User: The target is the S4 RNA-binding domain of tyrosine–tRNA ligase from Lactobacillus acidophilus: KNIVDFLVDTKIEPSKRQAREDVKNGAIYVNGDREQSVDFEVDPSSAFDGKYVIIRKGKRKYTLVTI

The starting binder is a nanobody, numbered sequentially along its chain: DVQLVESGGGLVQAGGSLRLSCAASGFTISDDIMYWGRQAPGKGREWVSGIIPVFGLLAYASSVKGRFTISRDNAKNTLYLQMNNLKPEDTALYYCVKARYDPVNPKILEFTDDYWGQGTQVTVSS

Structure prediction before any mutation:
Amino acid sequence: KNIVDFLVDTKIEPSKRQAREDVKNGAIYVNGDREQSVDFEVDPSSAFDGKYVIIRKGKRKYTLVTI
Amino acid sequence: DVQLVESGGGLVQAGGSLRLSCAASGFTISDDIMYWGRQAPGKGREWVSGIIPVFGLLAYASSVKGRFTISRDNAKNTLYLQMNNLKPEDTALYYCVKARYDPVNPKILEFTDDYWGQGTQVTVSS
Repeated sequence: KNIVDFLVDTKIEPSKRQAREDVKNGAIYVNGDREQSVDFEVDPSSAFDGKYVIIRKGKRKYTLVTI
Repeated sequence: DVQLVESGGGLVQAGGSLRLSCAASGFTISDDIMYWGRQAPGKGREWVSGIIPVFGLLAYASSVKGRFTISRDNAKNTLYLQMNNLKPEDTALYYCVKARYDPVNPKILEFTDDYWGQGTQVTVSS
């Protein structure tokens, strides 16, 4: 699943527009790594144990999603 | 009161190893989300490694994966970070965090920092 759709579907972001902005601006971290490509794919190869993705938005808030 | 006390930092040559400890009191670590963060001078806080017990998950930032190992000893109520093959860029104040979390649904868990310690300094010389 594309990172923009992933962020909206999980309600981490309120809209695709905001999600694209936050990714491009470097506010989104996937499993501890800053991700700035709006084409990034969230799939089992980018997940801990093939199942778990930890998203940080901002400084101290984390969302763990089971995919 | 919840208290987290880090120890084990120090000055080490590049390629060396250190083991950090985080002694916890005021709560039992076995069921809680806990993680190590670090902060270098002039940089923002960086998430390093965490334990998420509800999923049996040990998670590592890509910059430390393969070099650092997180563990805990529930009998001693202590969290550890074994750091091998240390590099100058690992130089930072390392701190442990107890996170507060809320399950949103079976697939989504939100967590935020609740308590953190004062930290222990790790300095890696070239």

Where do they meet?

Expert: Mainly on the target's strands. The binder's CDR3 runs along target Arg60 to Thr66, pairing backbones with Tyr62, Leu64 and Thr66. CDR2 rests against target Phe48, Tyr52 and Leu64, while CDR1 and the framework touch target Tyr62. All structures and binding outcomes here come from computation, not experiment.

User: The starting design is the reference until something beats it. What does binder Val104 to Thr do?

Expert: It is predicted to bind worse. Neither side chain at this CDR3 position touches the target steadily. Binder Phe111 loses its packing on target Ile54, but the contacts do not show why.

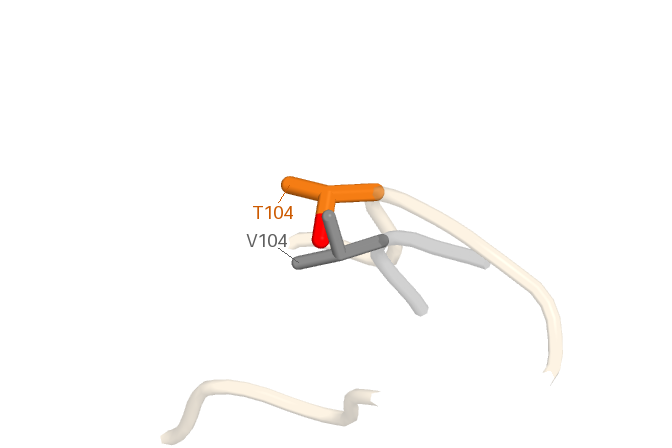
Val104 to Thr, with the old side chain gray and the new one orange; target residues, blue in these close-ups, are too distant to appear. The close-ups each come from a single predicted structure, whose polar contacts are dashed; the text counts only contacts that most of the models share.

User: And Phe55 to Tyr, in CDR2?

Expert: That edit is predicted to be advantageous and enters the reference. Both rings lie against target Tyr52 and Leu64, so the hydroxyl adds polarity while preserving that packing. Elsewhere, binder Asp113 gains a backbone hydrogen bond with target Arg60, and binder Ile108 leaves target Val65. The source of the gain is unclear.

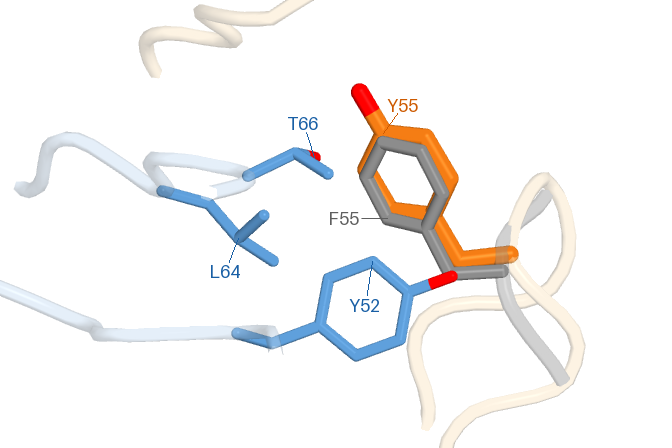
Phe55 to Tyr, with target Tyr52, Leu64 and Thr66.

User: What about Tyr55 to Thr?

Expert: It scores far below the reference. Threonine keeps a hydroxyl but seems too short to reach target Tyr52 and Leu64, and makes no steady contact. Hydrogen bonds from binder Tyr35 to target Tyr62 and binder Asp113 to target Arg60 also disappear.

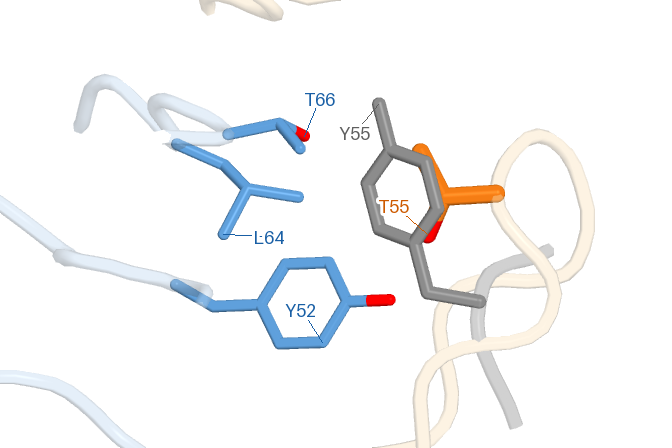
Tyr55 to Thr, with target Tyr52, Leu64 and Thr66.

User: How does Thr112 to Asp fare in CDR3?

Expert: It is predicted to be very damaging. Threonine hydrogen-bonds to the backbone of target Arg60, whereas aspartate only grazes Arg60 and Lys61. Neighboring binder Asp113 loses its hold on Arg60 too. A negative charge looks suited to these basic residues, but probably cannot replace a well-placed hydrogen bond.

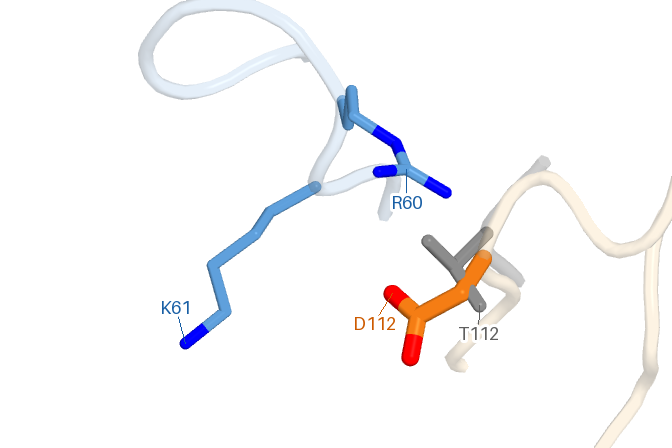
Thr112 to Asp, with target Arg60 and Lys61.

User: Suppose Tyr35 to Trp in CDR1 comes with Leu57 to Arg in CDR2?

Expert: The pair is predicted to bind far worse, with no reliable placement on the target. In the reference, Tyr35 packs against and hydrogen-bonds to target Tyr62, and Leu57 touches target Tyr52. A charge may suit that aromatic surface poorly, but this trial cannot separate the edits.

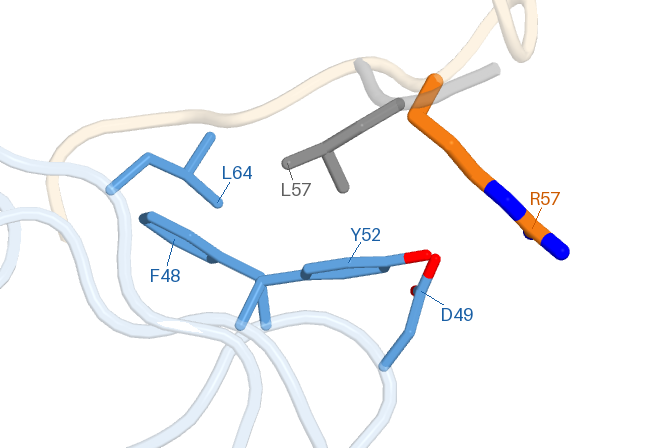
Leu57 to Arg, laid onto the earlier design's pose, with target Phe48, Asp49, Tyr52 and Leu64.

User: And Asp32 to Glu with Tyr35 to Trp, both in CDR1?

Expert: This combination scores above the reference, and both edits carry forward. Position 32 has no steady contact either way. Trp35 gives up the hydrogen bond to target Tyr62 but packs there with a broader ring. Binder Asp113 trades its packing and backbone pairing with target Arg60 for a salt bridge. Neither edit can take sole credit here, though the result casts suspicion on Arg57 in the previous trial.

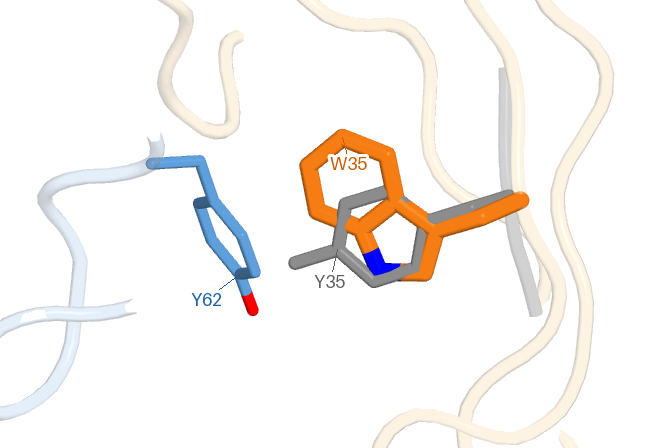
Tyr35 to Trp, with target Tyr62.

User: What happens with Leu57 to Val plus Pro106 to Ile?

Expert: Together they are predicted to be severely damaging, leaving the binding pose uncertain. Leu57 in the reference covers target Phe48 and Tyr52, while Pro106 in CDR3 just brushes target Thr66. Valine may fall short of the rings, or losing proline may loosen the loop.

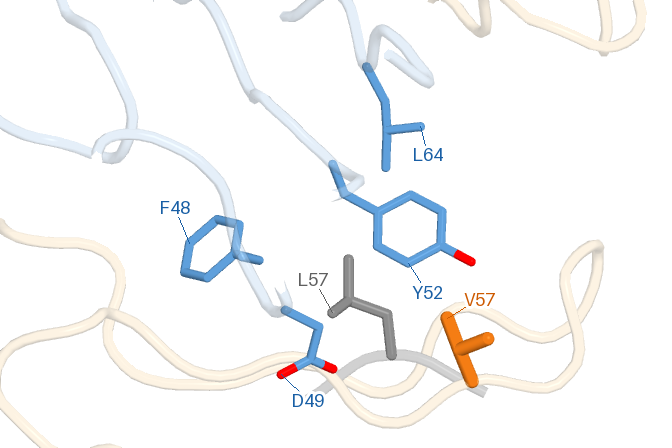
Leu57 to Val, with target Phe48, Asp49, Tyr52 and Leu64.

User: How about Leu109 to Glu, in CDR3?

Expert: Predicted binding is far worse. The backbone hydrogen bond with target Leu64 survives, but binder Thr112 and Asp113 lose hydrogen bonds to target Arg60. A charge beside hydrophobic Leu64 may unsettle the loop.

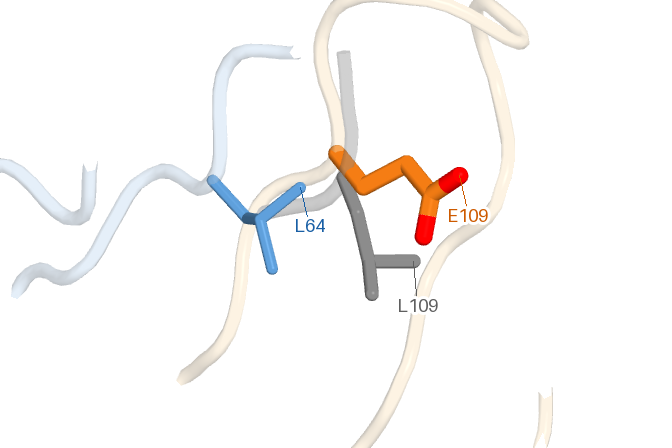
Leu109 to Glu, with target Leu64.

User: And Lys107 to Ala, in the same loop?

Expert: The variant scores far below the reference and has no dependable pose. Lys107 pairs backbones with target Thr66 and also packs against it. Alanine could make the same backbone bond, so the long side chain or its charge probably matters.

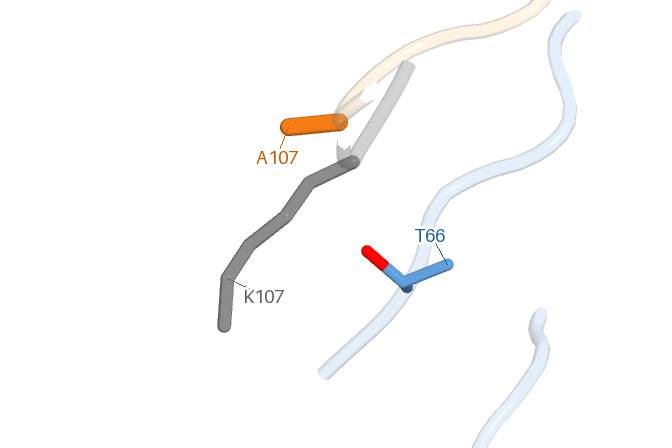
Lys107 to Ala, with target Thr66.

User: What about Ile52 to Val in CDR2 with Phe111 to Pro in CDR3?

Expert: They are predicted to bind much worse, and no convincing complex emerges. Binder Ile52 normally touches target Leu64, and Phe111 both packs on and pairs backbones with target Tyr62. Proline lacks the ring's aromatic surface and a backbone NH, making it a plausible cause, although the shorter valine could contribute.

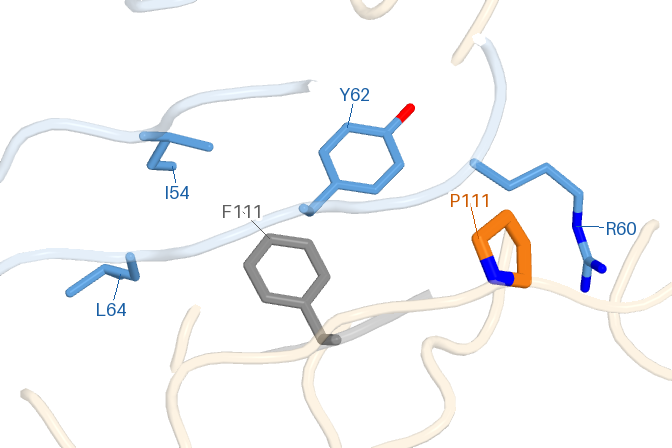
Phe111 to Pro, laid onto the earlier design's pose, with target Ile54, Arg60, Tyr62 and Leu64.

User: And Ile52 to Leu with Pro106 to Ile?

Expert: This pair scores far below the reference, with its placement unresolved. Leucine branches differently from isoleucine, which could spoil the fit against target Leu64. However, Ile106, near target Thr66, now appears in two unfavorable pairs, so loop shape is another candidate.

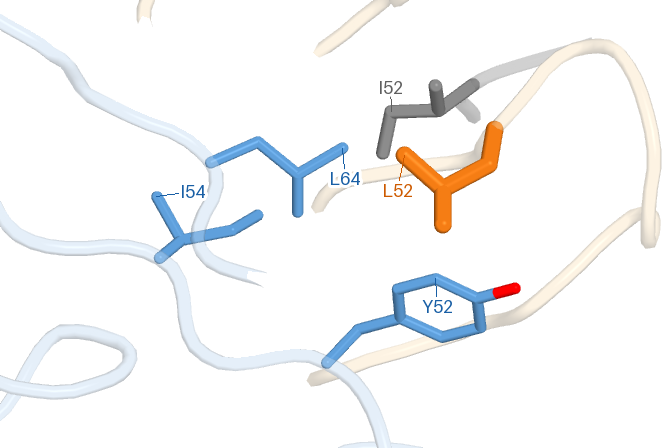
Ile52 to Leu, with target Tyr52, Ile54 and Leu64.

User: What does Tyr55 to Ser do?

Expert: It is predicted to be very damaging, with no trustworthy pose. Like threonine, serine is probably too small to replace the ring's contact with target Tyr52 and Leu64.

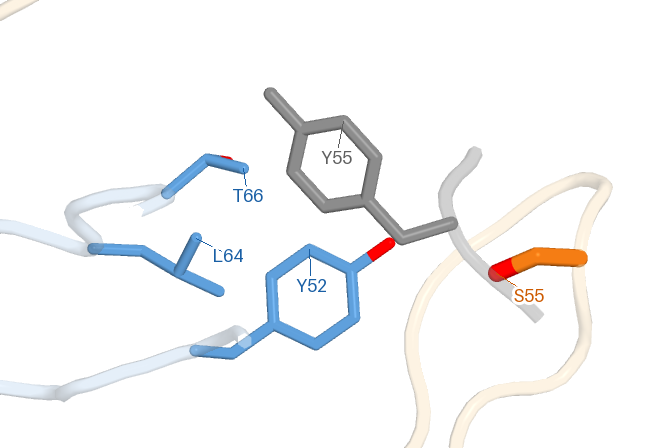
Tyr55 to Ser, laid onto the earlier design's pose, with target Tyr52, Leu64 and Thr66.

User: How does Asp102 to Arg fare in CDR3?

Expert: It is predicted to bind better and becomes the reference. Neither residue contacts the target steadily, and binder Trp47 even loses its packing on target Ile54. The charge reversal might act through the loop's shape, but the contacts leave the gain unexplained.

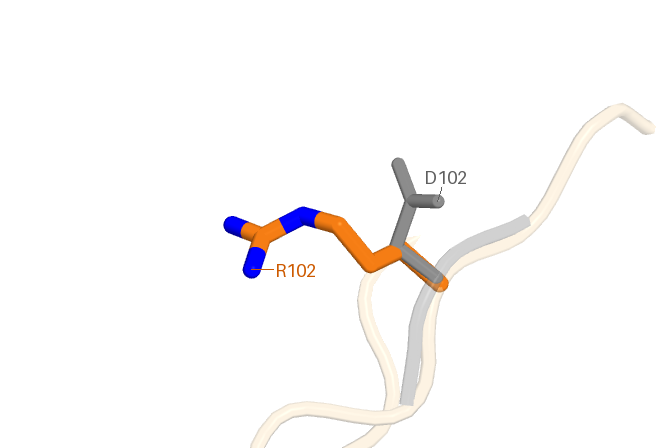
Asp102 to Arg, with no target residue near enough to draw.

User: What if Trp35 goes back to Tyr?

Expert: That scores below the reference. Tyrosine recovers the hydrogen bond to target Tyr62, and some contacts appear elsewhere, but binder Asp113 loses its salt bridge with target Arg60. This single edit shows that the predictions prefer tryptophan here, perhaps because its broad surface is worth more than the hydrogen bond.

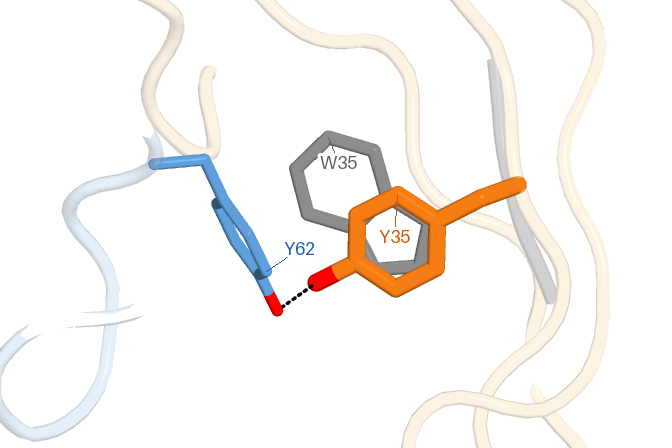
Trp35 to Tyr, with target Tyr62.

User: And Tyr55 to Gly with Phe111 to Leu?

Expert: The prediction is for far worse binding, without a settled pose. Two rings go at once: Tyr55 from target Tyr52 and Leu64, and Phe111 from target Ile54 and Tyr62. Given the other small residues at 55, glycine might account for the drop, so leucine's effect remains unknown.

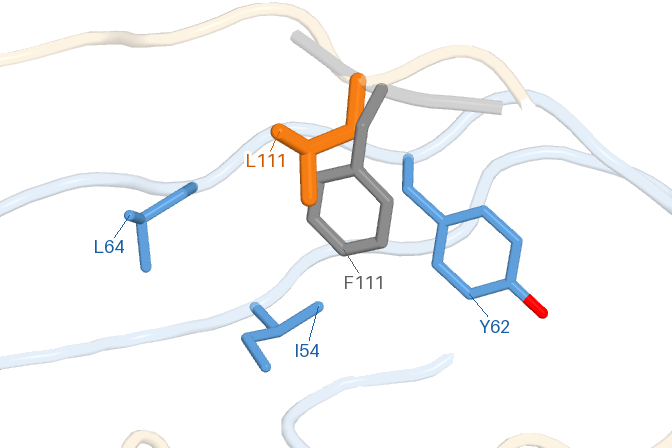
Phe111 to Leu, with target Ile54, Tyr62 and Leu64.

User: What about Tyr55 to Glu?

Expert: It is predicted to be tolerated, scoring about level with the reference, which keeps Tyr55. Glutamate replaces the ring's packing with a salt bridge to target Lys51 and a hydrogen bond to target Tyr52, while binder Val54 moves against Tyr52. The position apparently needs enough reach to engage this patch, by either packing or polar bonds.

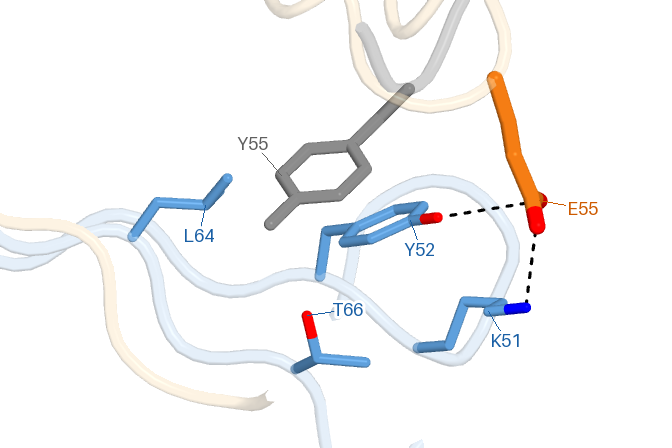
Tyr55 to Glu, with target Lys51, Tyr52, Leu64 and Thr66.

User: And Leu109 to Arg?

Expert: It scores far below the reference. The backbone bond with target Leu64 again persists, while binder Phe111 loses contact with target Ile54. Since both charges fare badly at 109, leucine's hydrophobic character probably supports the loop.

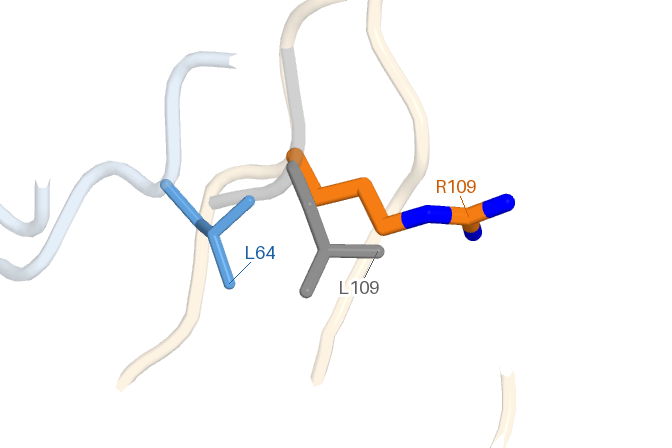
Leu109 to Arg, with target Leu64.

User: What about Trp35 to Tyr together with Tyr55 to Phe?

Expert: Restoring these starting residues is predicted to be damaging. Phe55 still packs on target Tyr52 and Leu64, but Tyr35 hardly reaches target Tyr62, and binder Asp113 loses its hydrogen bond and salt bridge to target Arg60. This agrees with the earlier single edits at both positions.

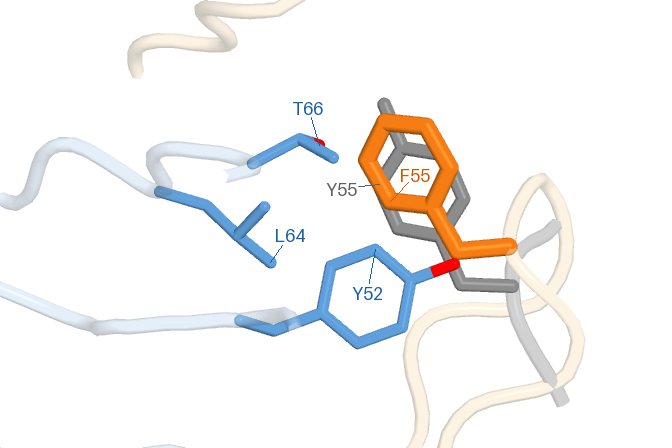
Tyr55 to Phe, with target Tyr52, Leu64 and Thr66.

User: Which design is best overall?

Expert: The one carrying Asp32 to Glu, Tyr35 to Trp, Phe55 to Tyr and Asp102 to Arg. It is predicted to bind far better than the start, with a confidently modelled interface: DVQLVESGGGLVQAGGSLRLSCAASGFTISDEIMWWGRQAPGKGREWVSGIIPVYGLLAYASSVKGRFTISRDNAKNTLYLQMNNLKPEDTALYYCVKARYRPVNPKILEFTDDYWGQGTQVTVSS

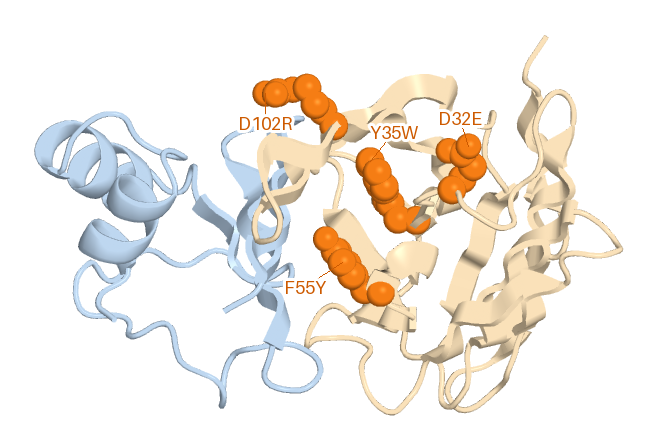
The final complex, with the target pale blue, the binder pale orange and side chains that differ from the start as orange spheres.

User: What does this target want from a binder?

Expert: The predictions favor a CDR3 that pairs backbones with target Thr66, Leu64 and Tyr62 through binder Lys107, Leu109 and Phe111. Side chains count there too: long lysine at 107, hydrophobic leucine at 109, and threonine at 112 beside Asp113 to hold target Arg60. Arginine is preferred to aspartate at 102, for unclear reasons.

Around that strand, they favor tryptophan at binder 35 against target Tyr62, and tyrosine at 55 against target Tyr52 and Leu64, with glutamate an alternative. Binder Ile52, Leu57 and Phe111 provide hydrophobic packing and, like Pro106, look worth keeping, though they are changed only in paired edits.

The predictions disfavor small residues at 55, either charge at 109, alanine at 107, aspartate at 112 and, less strongly, threonine at 104.